The starting design is an antibody Fv directed at a nuclear transport factor 2 family protein from Gammaproteobacteria. All structures and binding effects described here are computed, and only experiments could confirm them.

Target: MNDSKKLEHFLHVQVEHWNKGDKEGFLGCYRDIAENGLDIEYVGYPKADPWVTLNAMWDQEREKIRIDILAAIVSGNEAACHHRNNRTTGEPATHTIELYKFENGHLSARYFIGR

Starting design: VH: QVQLQQSGADLVRPGASVKLSCTASGFQLFLFSIHWVKQRPEQGLEWIGRIRELFQDIKYAPKFQDKATLTADTSSNTAYLQLSSLTSEDTAVYYCGRVFKHSSWGQGTTLTVSS VL: DIVMTQSQKLMSTSVGDRVSITCKASQIVNKLVAWYQQKPGQSPKPLIYLASKRQTGVPDRFTGSGSGTDFTLTINNVQSDDLADYFCLQDSSTSDTFGAGTKLELK

Predicted structure:
């Protein structure tokens, strides 16, 4: 119940900070929910340090992408999100499916990058 | 720390092909866009293209679309630039690099095309 | 294809001076501009990203400004070590382009 609410709040607020260009707010959302650890995996690629991963995404893509949440479904400790990544440079939008598990202050994220 | 190590100098004949390598250490290459740049003797920098492995996105400058092929190998943490149908105009130093925040460039590979 | 024009090919200066190197884009690139320093026989050294943000370790006498199409790299209190070629780069999603470069030399 509380975990489900925390997860739903995180899913929306992290995107709000991204679209506002608030890096500290964006990273803060991950710090706040993932008190006992954070894992991020791009499916098909090796795991990397999650904070290196988040900083790399921000530094390379923040100025080029605005995110729309097309779907966000939370069920207990798990969630699935569909993001449309609108390109500010005029290229076609790209899509991401994100799967989350949240348990005992640990957040695990698995990202599927579409074309 | 963050380093890009490029393959050694190469001397090739006109009409041949060559594959230049760029190996990352201190970071996982698939998380970053890797750019390739050409510099002819005493001339400016020419952007060849970029490979963004995580998004499976490869872009080329129009001048290089029929000359260059960019690939990457996540398991060896290495990016490649293949140049085909070599002419004397391809004699240059070739750099690989990350751009923008925490930008880093390799030491360059000198390619000489001579009969 | 976005052309980045550095109208000043060569600039003469003295140690201690303030120098401004300009770069103009043929179309709007917003803040997607970087600046690089290059000395003979060396790889490009990054200075500025996103038009105005300094790379780690770059002295604060290097400042970048501009947005849209008009960009400036300013070097305050020029040091002898700053004598080099300077390039702007635009990084749009479709392609990147370098300016032709500006050489900064001692007067």
């Amino acid at each position: 119940m509380n975990d489900s609410k925390k997860l739903e709040h995180f899913l929306h607020v992290q995107v709000e900070h991204w679209n506002k260009g608030d890096k500290e707010g964006f990273l803060g959302c991950y710090r706040d929910i993932a008190e006992n650890g954070l894992d991020i995996e791009y499916v098909g690629y090796p795991k990397a340090d999650p904070w290196v991963t988040l900083n790399a995404m921000w530094d390379q893509e923040r100025e080029k992408i605005r995110i729309d949440i097309l779907a966000a479904i939370v069920s207990g400790n798990e969630a699935a999100c569909h993001h449309r990544n609108n390109r500010t440079t005029g290229e076609p939008a790209t899509h991401t499916i994100e799967l989350y598990k949240f348990e005992n202050g640990h957040l695990s994220a698995r990202y599927f990058i579409g074309r | 720390q963050v380093q890009l190590q490029q393959s050694g100098a190469d001397l090739v004949r006109p009409g041949a092909s060559v594959k230049l390598s760029c190996t990352a250490s201190g970071f996982q290459l698939f998380l970053f866009s890797i750019h390739w740049v050409k510099q002819r003797p005493e001339q400016g920098l020419e952007w060849i293209g970029r490979i963004r492995e995580l998004f499976q996105d490869i872009k080329y400058a129009p001048k290089f679309q029929d000359k260059a092929t960019l690939t990457a190998d996540t398991s060896s943490n290495t990016a490649y630039l293949q140049l085909s149908s070599l002419t004397s105009e391809d004699t240059a130093v070739y750099y690989c690099g990350r751009v923008f925040k925490h930008s880093s460039w390799g030491q360059g590979t000198t390619l000489t095309v001579s009969s | 294809d976005i052309v980045m024009t550095q109208s000043q090919k060569l600039m003469s200066t003295s140690v201690g001076d303030r120098v401004s190197i300009t770069c103009k884009a043929s179309q709007i690139v917003n803040k997607l501009v970087a600046w690089y320093q290059q000395k003979p026989g060396q790889s490009p050294k990054p200075l500025i990203y996103l038009a105005s943000k300094r790379q780690t370790g770059v002295p604060d006498r290097f400042t970048g400004s501009g947005s849209g199409t008009d960009f400036t790299l300013t070097i305050n209190n020029v040091q002898s070590d700053d004598l080099a070629d300077y390039f702007c780069l635009q990084d749009s999603s479709t392609s990147d382009t370098f300016g032709a470069g500006t050489k900064l030399e001692l007067k």

Binder residues carry H: or L: for the heavy or light chain, while target residues have no prefix. Numbering is sequential along each chain and follows no antibody scheme.

The heavy chain makes most of the contact. In CDR-H1, H:F30 rests against Y45 and P46 in a target loop, H:F32 lies on helix residues A56 and Q60, and the backbones of H:L31 and H:S33 hydrogen-bond to Q60. In CDR-H2, H:L54 meets Y42 and Y45, H:F55 covers M57, E61 and I113, and H:R52 and H:K59 form salt bridges with E61 and E91, respectively. CDR-H3 reaches D59 through H:K101. In the light chain, L:L32 touches E63 and L:D91 pairs with K64. This design is the first baseline, and each variant is built on and compared with the best design so far.

## Variant 1

H:Q28I + H:L54M underperforms in silico. Isoleucine only grazes A48, where the glutamine sat snugly, and methionine keeps Y42 but loses Y45. The H:K59 salt bridge to E91 also disappears. Poorer coverage of the Y45–A48 loop may be responsible, though neither substitution is tested alone.

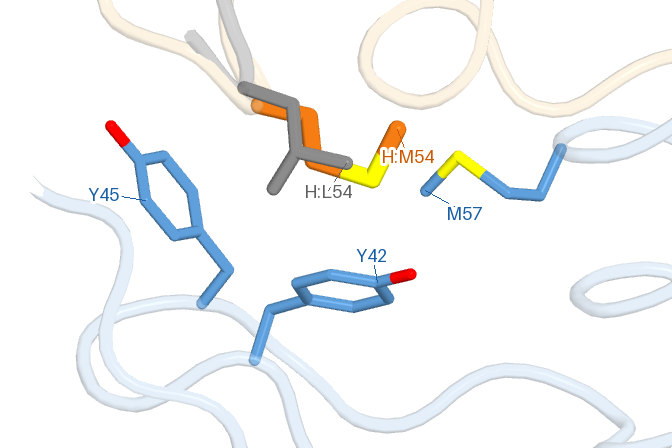
H:L54M beside target Y42, Y45 and M57, with the old side chain gray, the new one orange and target residues blue. Only one of the repeated predictions is pictured each time, with dashes for its possible hydrogen bonds; the text goes by what most predictions agree on, which may be fewer bonds.

## Variant 2

With H:E53Q + H:F55R + L:N30K, predicted binding is essentially unchanged. H:Q53 loses packing against Y45 but keeps the hydrogen bond, which comes from its backbone. H:R55 exchanges the phenylalanine's contacts for a salt bridge to E61, plausibly an even trade, and L:K30 only brushes T88. The baseline stays.

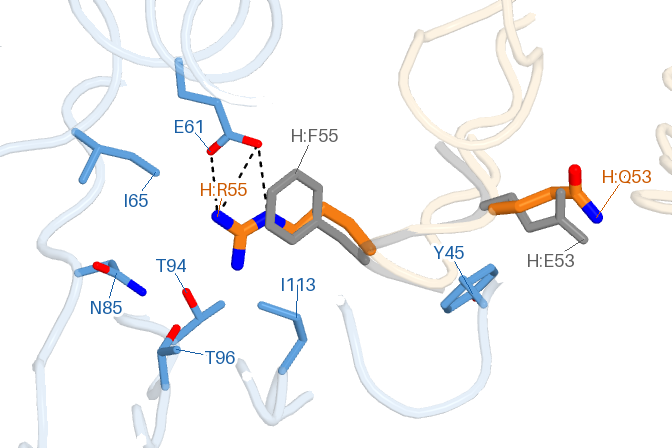
H:F55R and H:E53Q with target Y45, E61 and I113.

## Variant 3

Predicted affinity falls with H:E53I + H:F55R + L:D91N. H:I53 preserves the Y45 contacts, and H:R55 again pairs with E61. In CDR-L3, L:N91 replaces the salt bridge to K64 with neutral hydrogen bonds, while H:L31 loses its bond to Q60. Since H:F55R was tolerated before, the lost charge opposite K64 is a reasonable suspect.

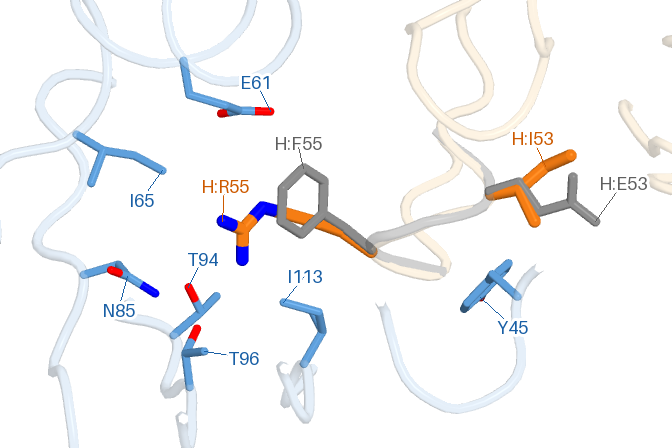
H:F55R and H:E53I with target Y45, E61 and I113.

## Variant 4

H:R52D + L:N30K + L:K31H performs about as well as the baseline in silico and is not kept. Aspartate turns the salt bridge with E61 into a close approach of like charges, which should be unfavorable. New contacts may compensate: L:H31 lies against E63 and hydrogen-bonds to it, and H:F100 reaches K64.

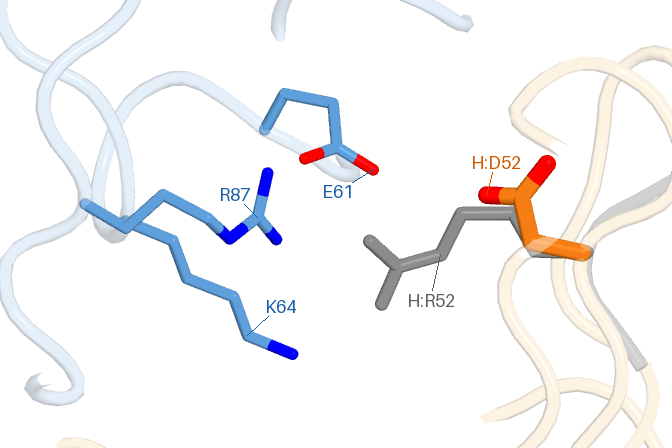
H:R52D with target E61, K64 and R87.

## Variant 5

H:K101G + L:L32I leaves predicted affinity about level, so the baseline stands. Glycine gives up most contact with D59 but also removes a positive charge near K23, and neighboring H:F100 settles against D59 and Q60. L:I32 shifts from E63 to K64. The lysine at H:101 appears dispensable in this setting.

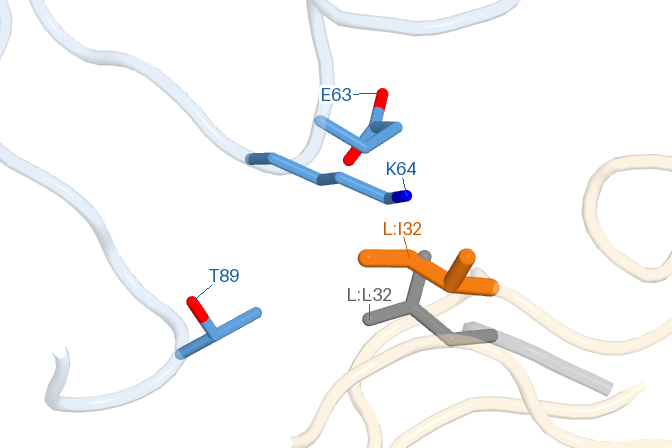
L:L32I with target E63, K64 and T89.

## Variant 6

Predicted binding holds steady with H:F55M + L:L32Q, and neither is adopted. Methionine retains only M57 among the phenylalanine's partners, and L:Q32 scarcely reaches E63. H:L54 picks up I113 and H:S33 adds a hydrogen bond to Q60, so neighbors may be covering the losses.

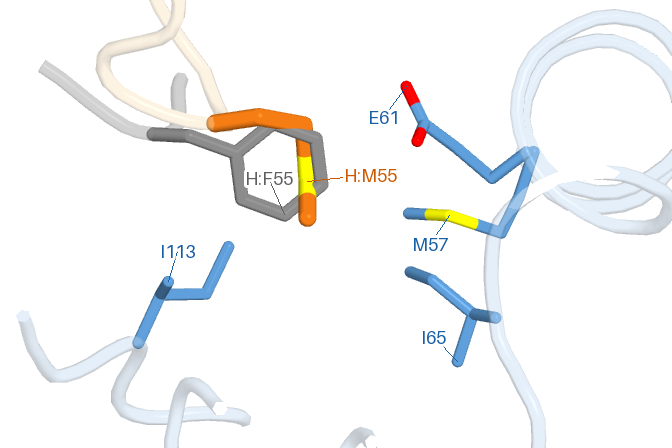
H:F55M with target M57, E61 and I113.

## Variant 7

H:F32Y + L:L50V makes no clear difference in silico. Tyrosine lies on A56 and Q60 just as phenylalanine did, and valine in CDR-L2 loses an already marginal contact with E63. Either aromatic ring seems to suit this face of the helix. The baseline is retained.

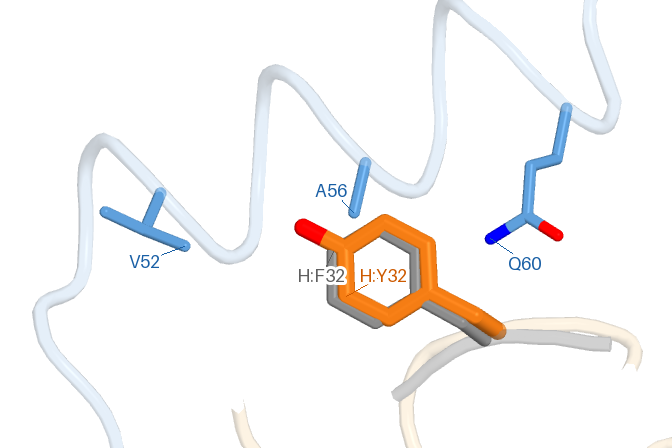
H:F32Y with target V52, A56 and Q60.

## Variant 8

For H:F55S + H:K59R + L:T94A, predicted binding is again about the same, and the baseline stays. Serine keeps only a faint contact with I113. Both H:R59 and L:A94 are left at the fringe of E91, without the salt bridge, and H:L31 loses its bond to Q60. The contacts do not explain why these losses are tolerated.

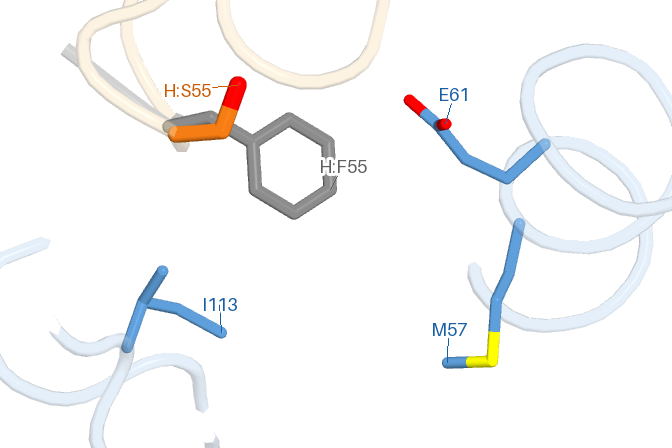
H:F55S with target M57, E61 and I113.

## Variant 9

H:F32T + H:R52P reduces predicted binding. Threonine hydrogen-bonds to Q60 but no longer covers A56, and proline has no stable contact where arginine paired with E61. The backbone bonds from H:L31 and H:S33 to Q60 both vanish. Because variant 4 tolerated losing the arginine, the smaller side chain at H:32 or proline's restricted backbone may matter more than the missing charge.

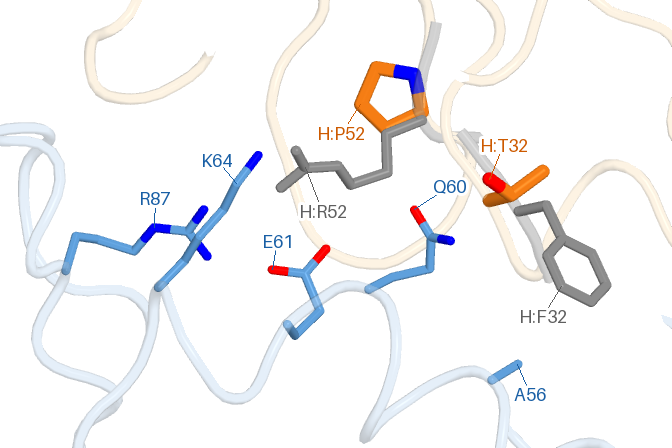
H:F32T and H:R52P with target A56, Q60 and E61.

## Variant 10

H:D57N + L:L32V + L:D91N underperforms the baseline in silico. H:N57 removes a like charge near E91, but the H:K59 salt bridge there is also lost. L:V32 drops out of contact and L:N91 hardly reaches K64, loosening the light chain's hold on that loop. Both variants with L:D91N fare worse, which suggests, without isolating it, that K64 favors an acidic partner.

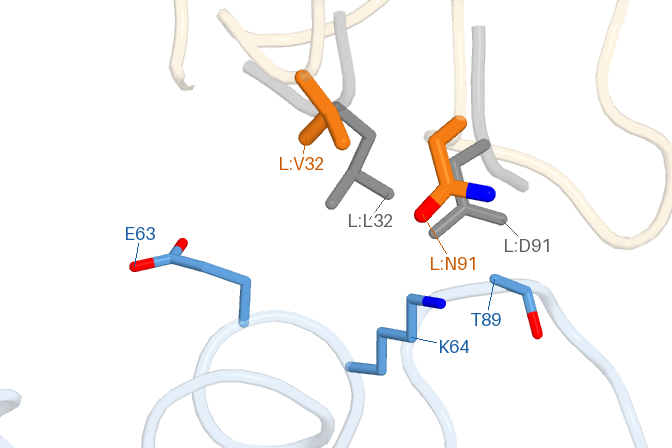
L:L32V and L:D91N with target E63, K64 and T89.

## Variant 11

Predicted affinity rises with H:F32Y + H:F55R + L:L32F, and this becomes the baseline. H:Y32 keeps A56 and Q60, H:R55 pairs with E61, and L:F32 spans both E63 and K64, where leucine reached only E63. New backbone hydrogen bonds join L:D91 to K64 and H:V99 to Q60, while H:L31 loses its bond to Q60.

Neither heavy-chain substitution brought a gain in earlier combinations. That points toward L:F32, whose broad ring can lie along the aliphatic parts of both charged side chains, although the combination itself may be needed.

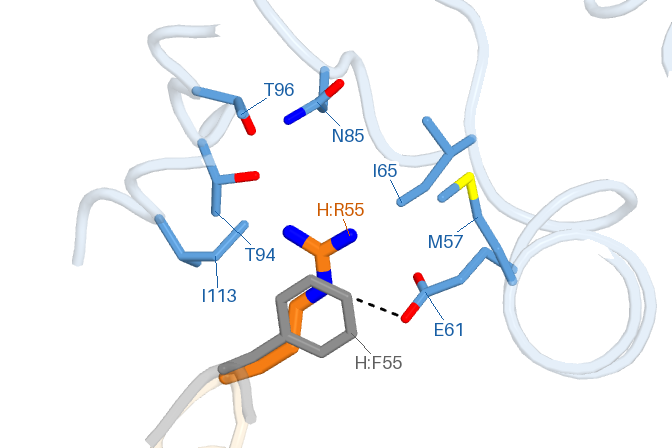
H:F55R with target M57, E61 and I113.

## Variant 12

Against the new baseline, H:E53W + H:L54F + H:R55T lowers predicted affinity. The larger rings engage the same tyrosines as before and gain no new partners. H:T55 touches I113 but gives up the E61 salt bridge, and H:K59 loses its pairing with E91. Extra bulk in CDR-H2 seems to offer nothing to offset these losses.

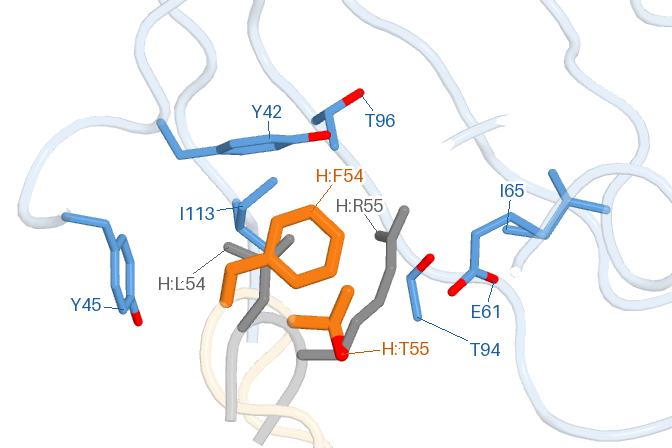
H:L54F and H:R55T with target Y42, Y45, E61 and I113.

## Variant 13

H:Q56R + L:N30K outperforms the baseline in silico and replaces it. Like the glutamine, H:R56 lies against R115, now bringing like charges together, although arginines can stack through their flat guanidinium groups. L:K30 again only skims T88. The clearer gains are nearby: H:L54 extends to M57 and I113, and L:K31 settles against E63. Improved packing may outweigh the repulsion, but the two substitutions cannot be credited separately.

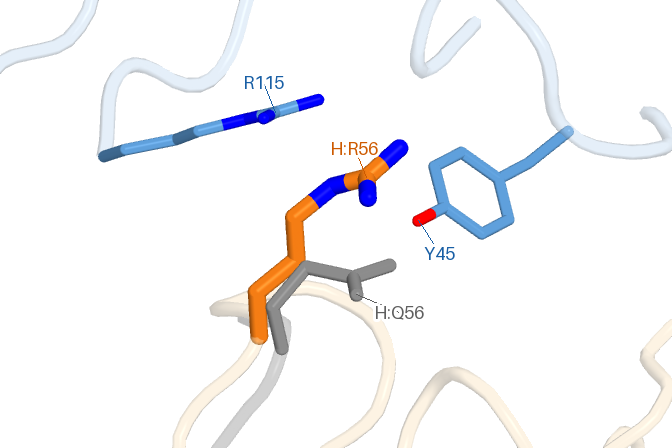
H:Q56R with target Y45 and R115.

## Variant 14

Predicted binding is reduced by H:L31I + H:R56K. In the baseline, H:L31 nestles among T53, A56 and M57, whereas isoleucine trades that fit for a backbone bond to Q60. H:K56 leaves R115 and only grazes Y45. The salt bridges from H:D57 to R87 and H:K59 to E91 break, and H:V99 loses Q60, though H:R50 gains E91. Both swaps preserve chemical class, so side-chain shape probably matters here.

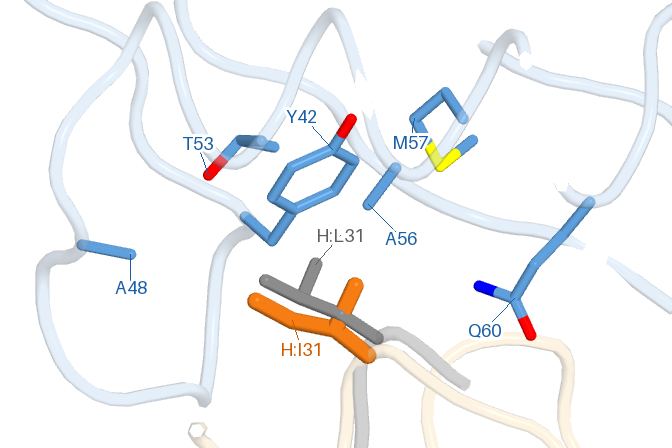
H:L31I with target T53, A56, M57 and Q60.

## Variant 15

With H:R52L + H:K101Q, predicted affinity falls sharply. Leucine cannot form the salt bridge and hardly contacts E61, while glutamine retains little contact with D59. H:L54 also loses M57, H:D57 loses R87, and H:V99 loses Q60. Both positions tolerated changes in the starting design, so the large drop may reflect this wider disruption more than either missing charge alone.

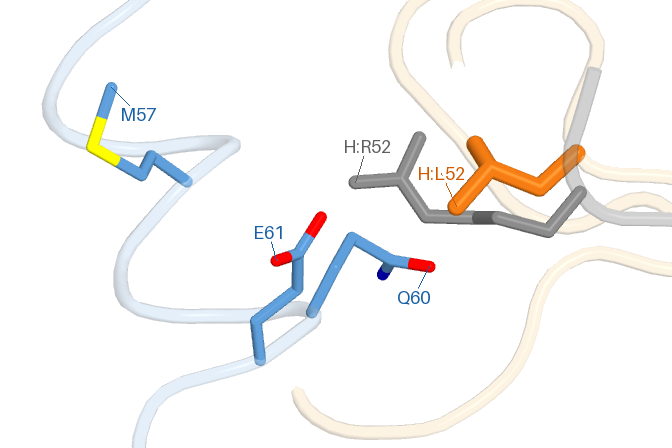
H:R52L with target M57, Q60 and E61.

## Variant 16

H:L31N + H:F100Y + L:F32M underperforms by a wide margin in silico. Polar asparagine makes only glancing contacts where leucine fitted against T53, A56 and M57. H:Y100 keeps Q60 and adds a hydrogen bond to K64. L:M32 still spans E63 and K64, but L:K31 loses its packing and salt bridge with E63, and H:L54 loses M57. Together with variant 14, this suggests that the largely nonpolar helix patch favors leucine at H:31.

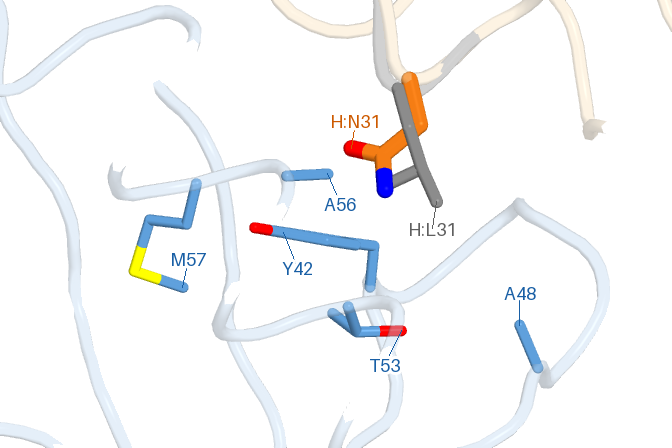
H:L31N with target T53, A56 and M57.

## Variant 17

H:F30Y + H:S33T + H:R55K reduces predicted binding. H:Y30 exchanges packing against P46 for a hydrogen bond to its backbone, and H:T33 keeps the backbone bond to Q60. H:K55 still pairs with E61 but misses I113, which arginine touches in this baseline. H:R52 loses its packing against E61, H:L54 loses M57, and the H:D57–R87 salt bridge breaks. The new polar contacts, including an H:R50–E91 pair, apparently fail to compensate.

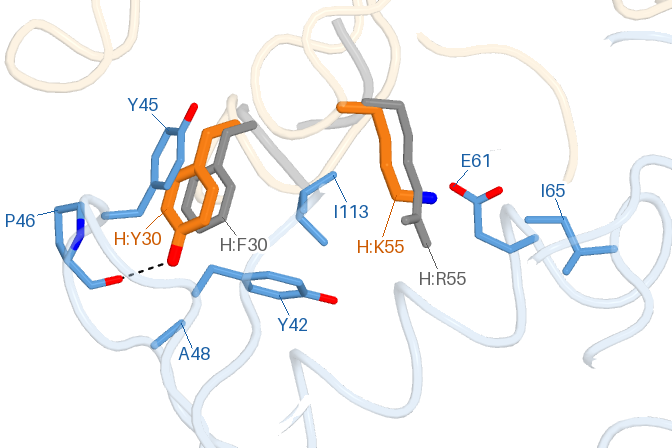
H:F30Y and H:R55K with target Y45, P46, E61 and I113.

## The resulting design

The best design is variant 13, which carries H:F32Y + H:F55R + H:Q56R + L:N30K + L:L32F. It outperforms the starting design in silico, and its interface is predicted with confidence.

Final design: VH: QVQLQQSGADLVRPGASVKLSCTASGFQLFLYSIHWVKQRPEQGLEWIGRIRELRRDIKYAPKFQDKATLTADTSSNTAYLQLSSLTSEDTAVYYCGRVFKHSSWGQGTTLTVSS VL: DIVMTQSQKLMSTSVGDRVSITCKASQIVKKFVAWYQQKPGQSPKPLIYLASKRQTGVPDRFTGSGSGTDFTLTINNVQSDDLADYFCLQDSSTSDTFGAGTKLELK

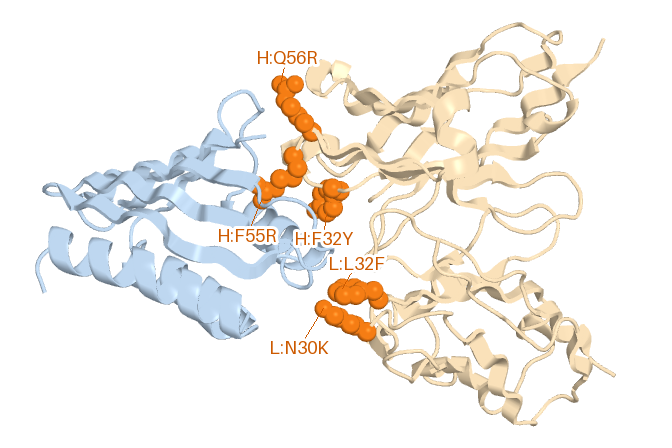
The whole final complex, with the target pale blue, the binder pale orange and side chains that differ from the start shown as orange spheres.

## What this target favors

The predictions favor close, nonpolar packing around the T53–M57 helix and the Y42/Y45 patch. That means leucine at H:31 and H:54, phenylalanine at H:30 against Y45 and P46, and either phenylalanine or tyrosine at H:32 over A56 and Q60. Backbone hydrogen bonds from H:S33 and H:V99 to Q60, and from H:E53 to Y45, complete this core.

Around it, the favored arrangement places arginines at H:52 and H:55 opposite E61, another at H:56 against R115, and H:D57 and H:K59 opposite R87 and E91. The E63/K64 loop is best served by an aromatic ring at L:32, flanked by basic L:K31 and acidic L:D91. In the starting design, H:55 and H:101 accept very different side chains, but that tolerance may not carry over to the improved interface.

The predictions argue against a polar or beta-branched residue at H:31, threonine at H:32 with proline at H:52, extra aromatic bulk at H:53 and H:54, neutralizing L:D91, and neutralizing H:R52 and H:K101 together. Lysine should not be assumed to replace arginine at H:55 or H:56. Every variant combines substitutions, so these preferences remain inferences about individual positions.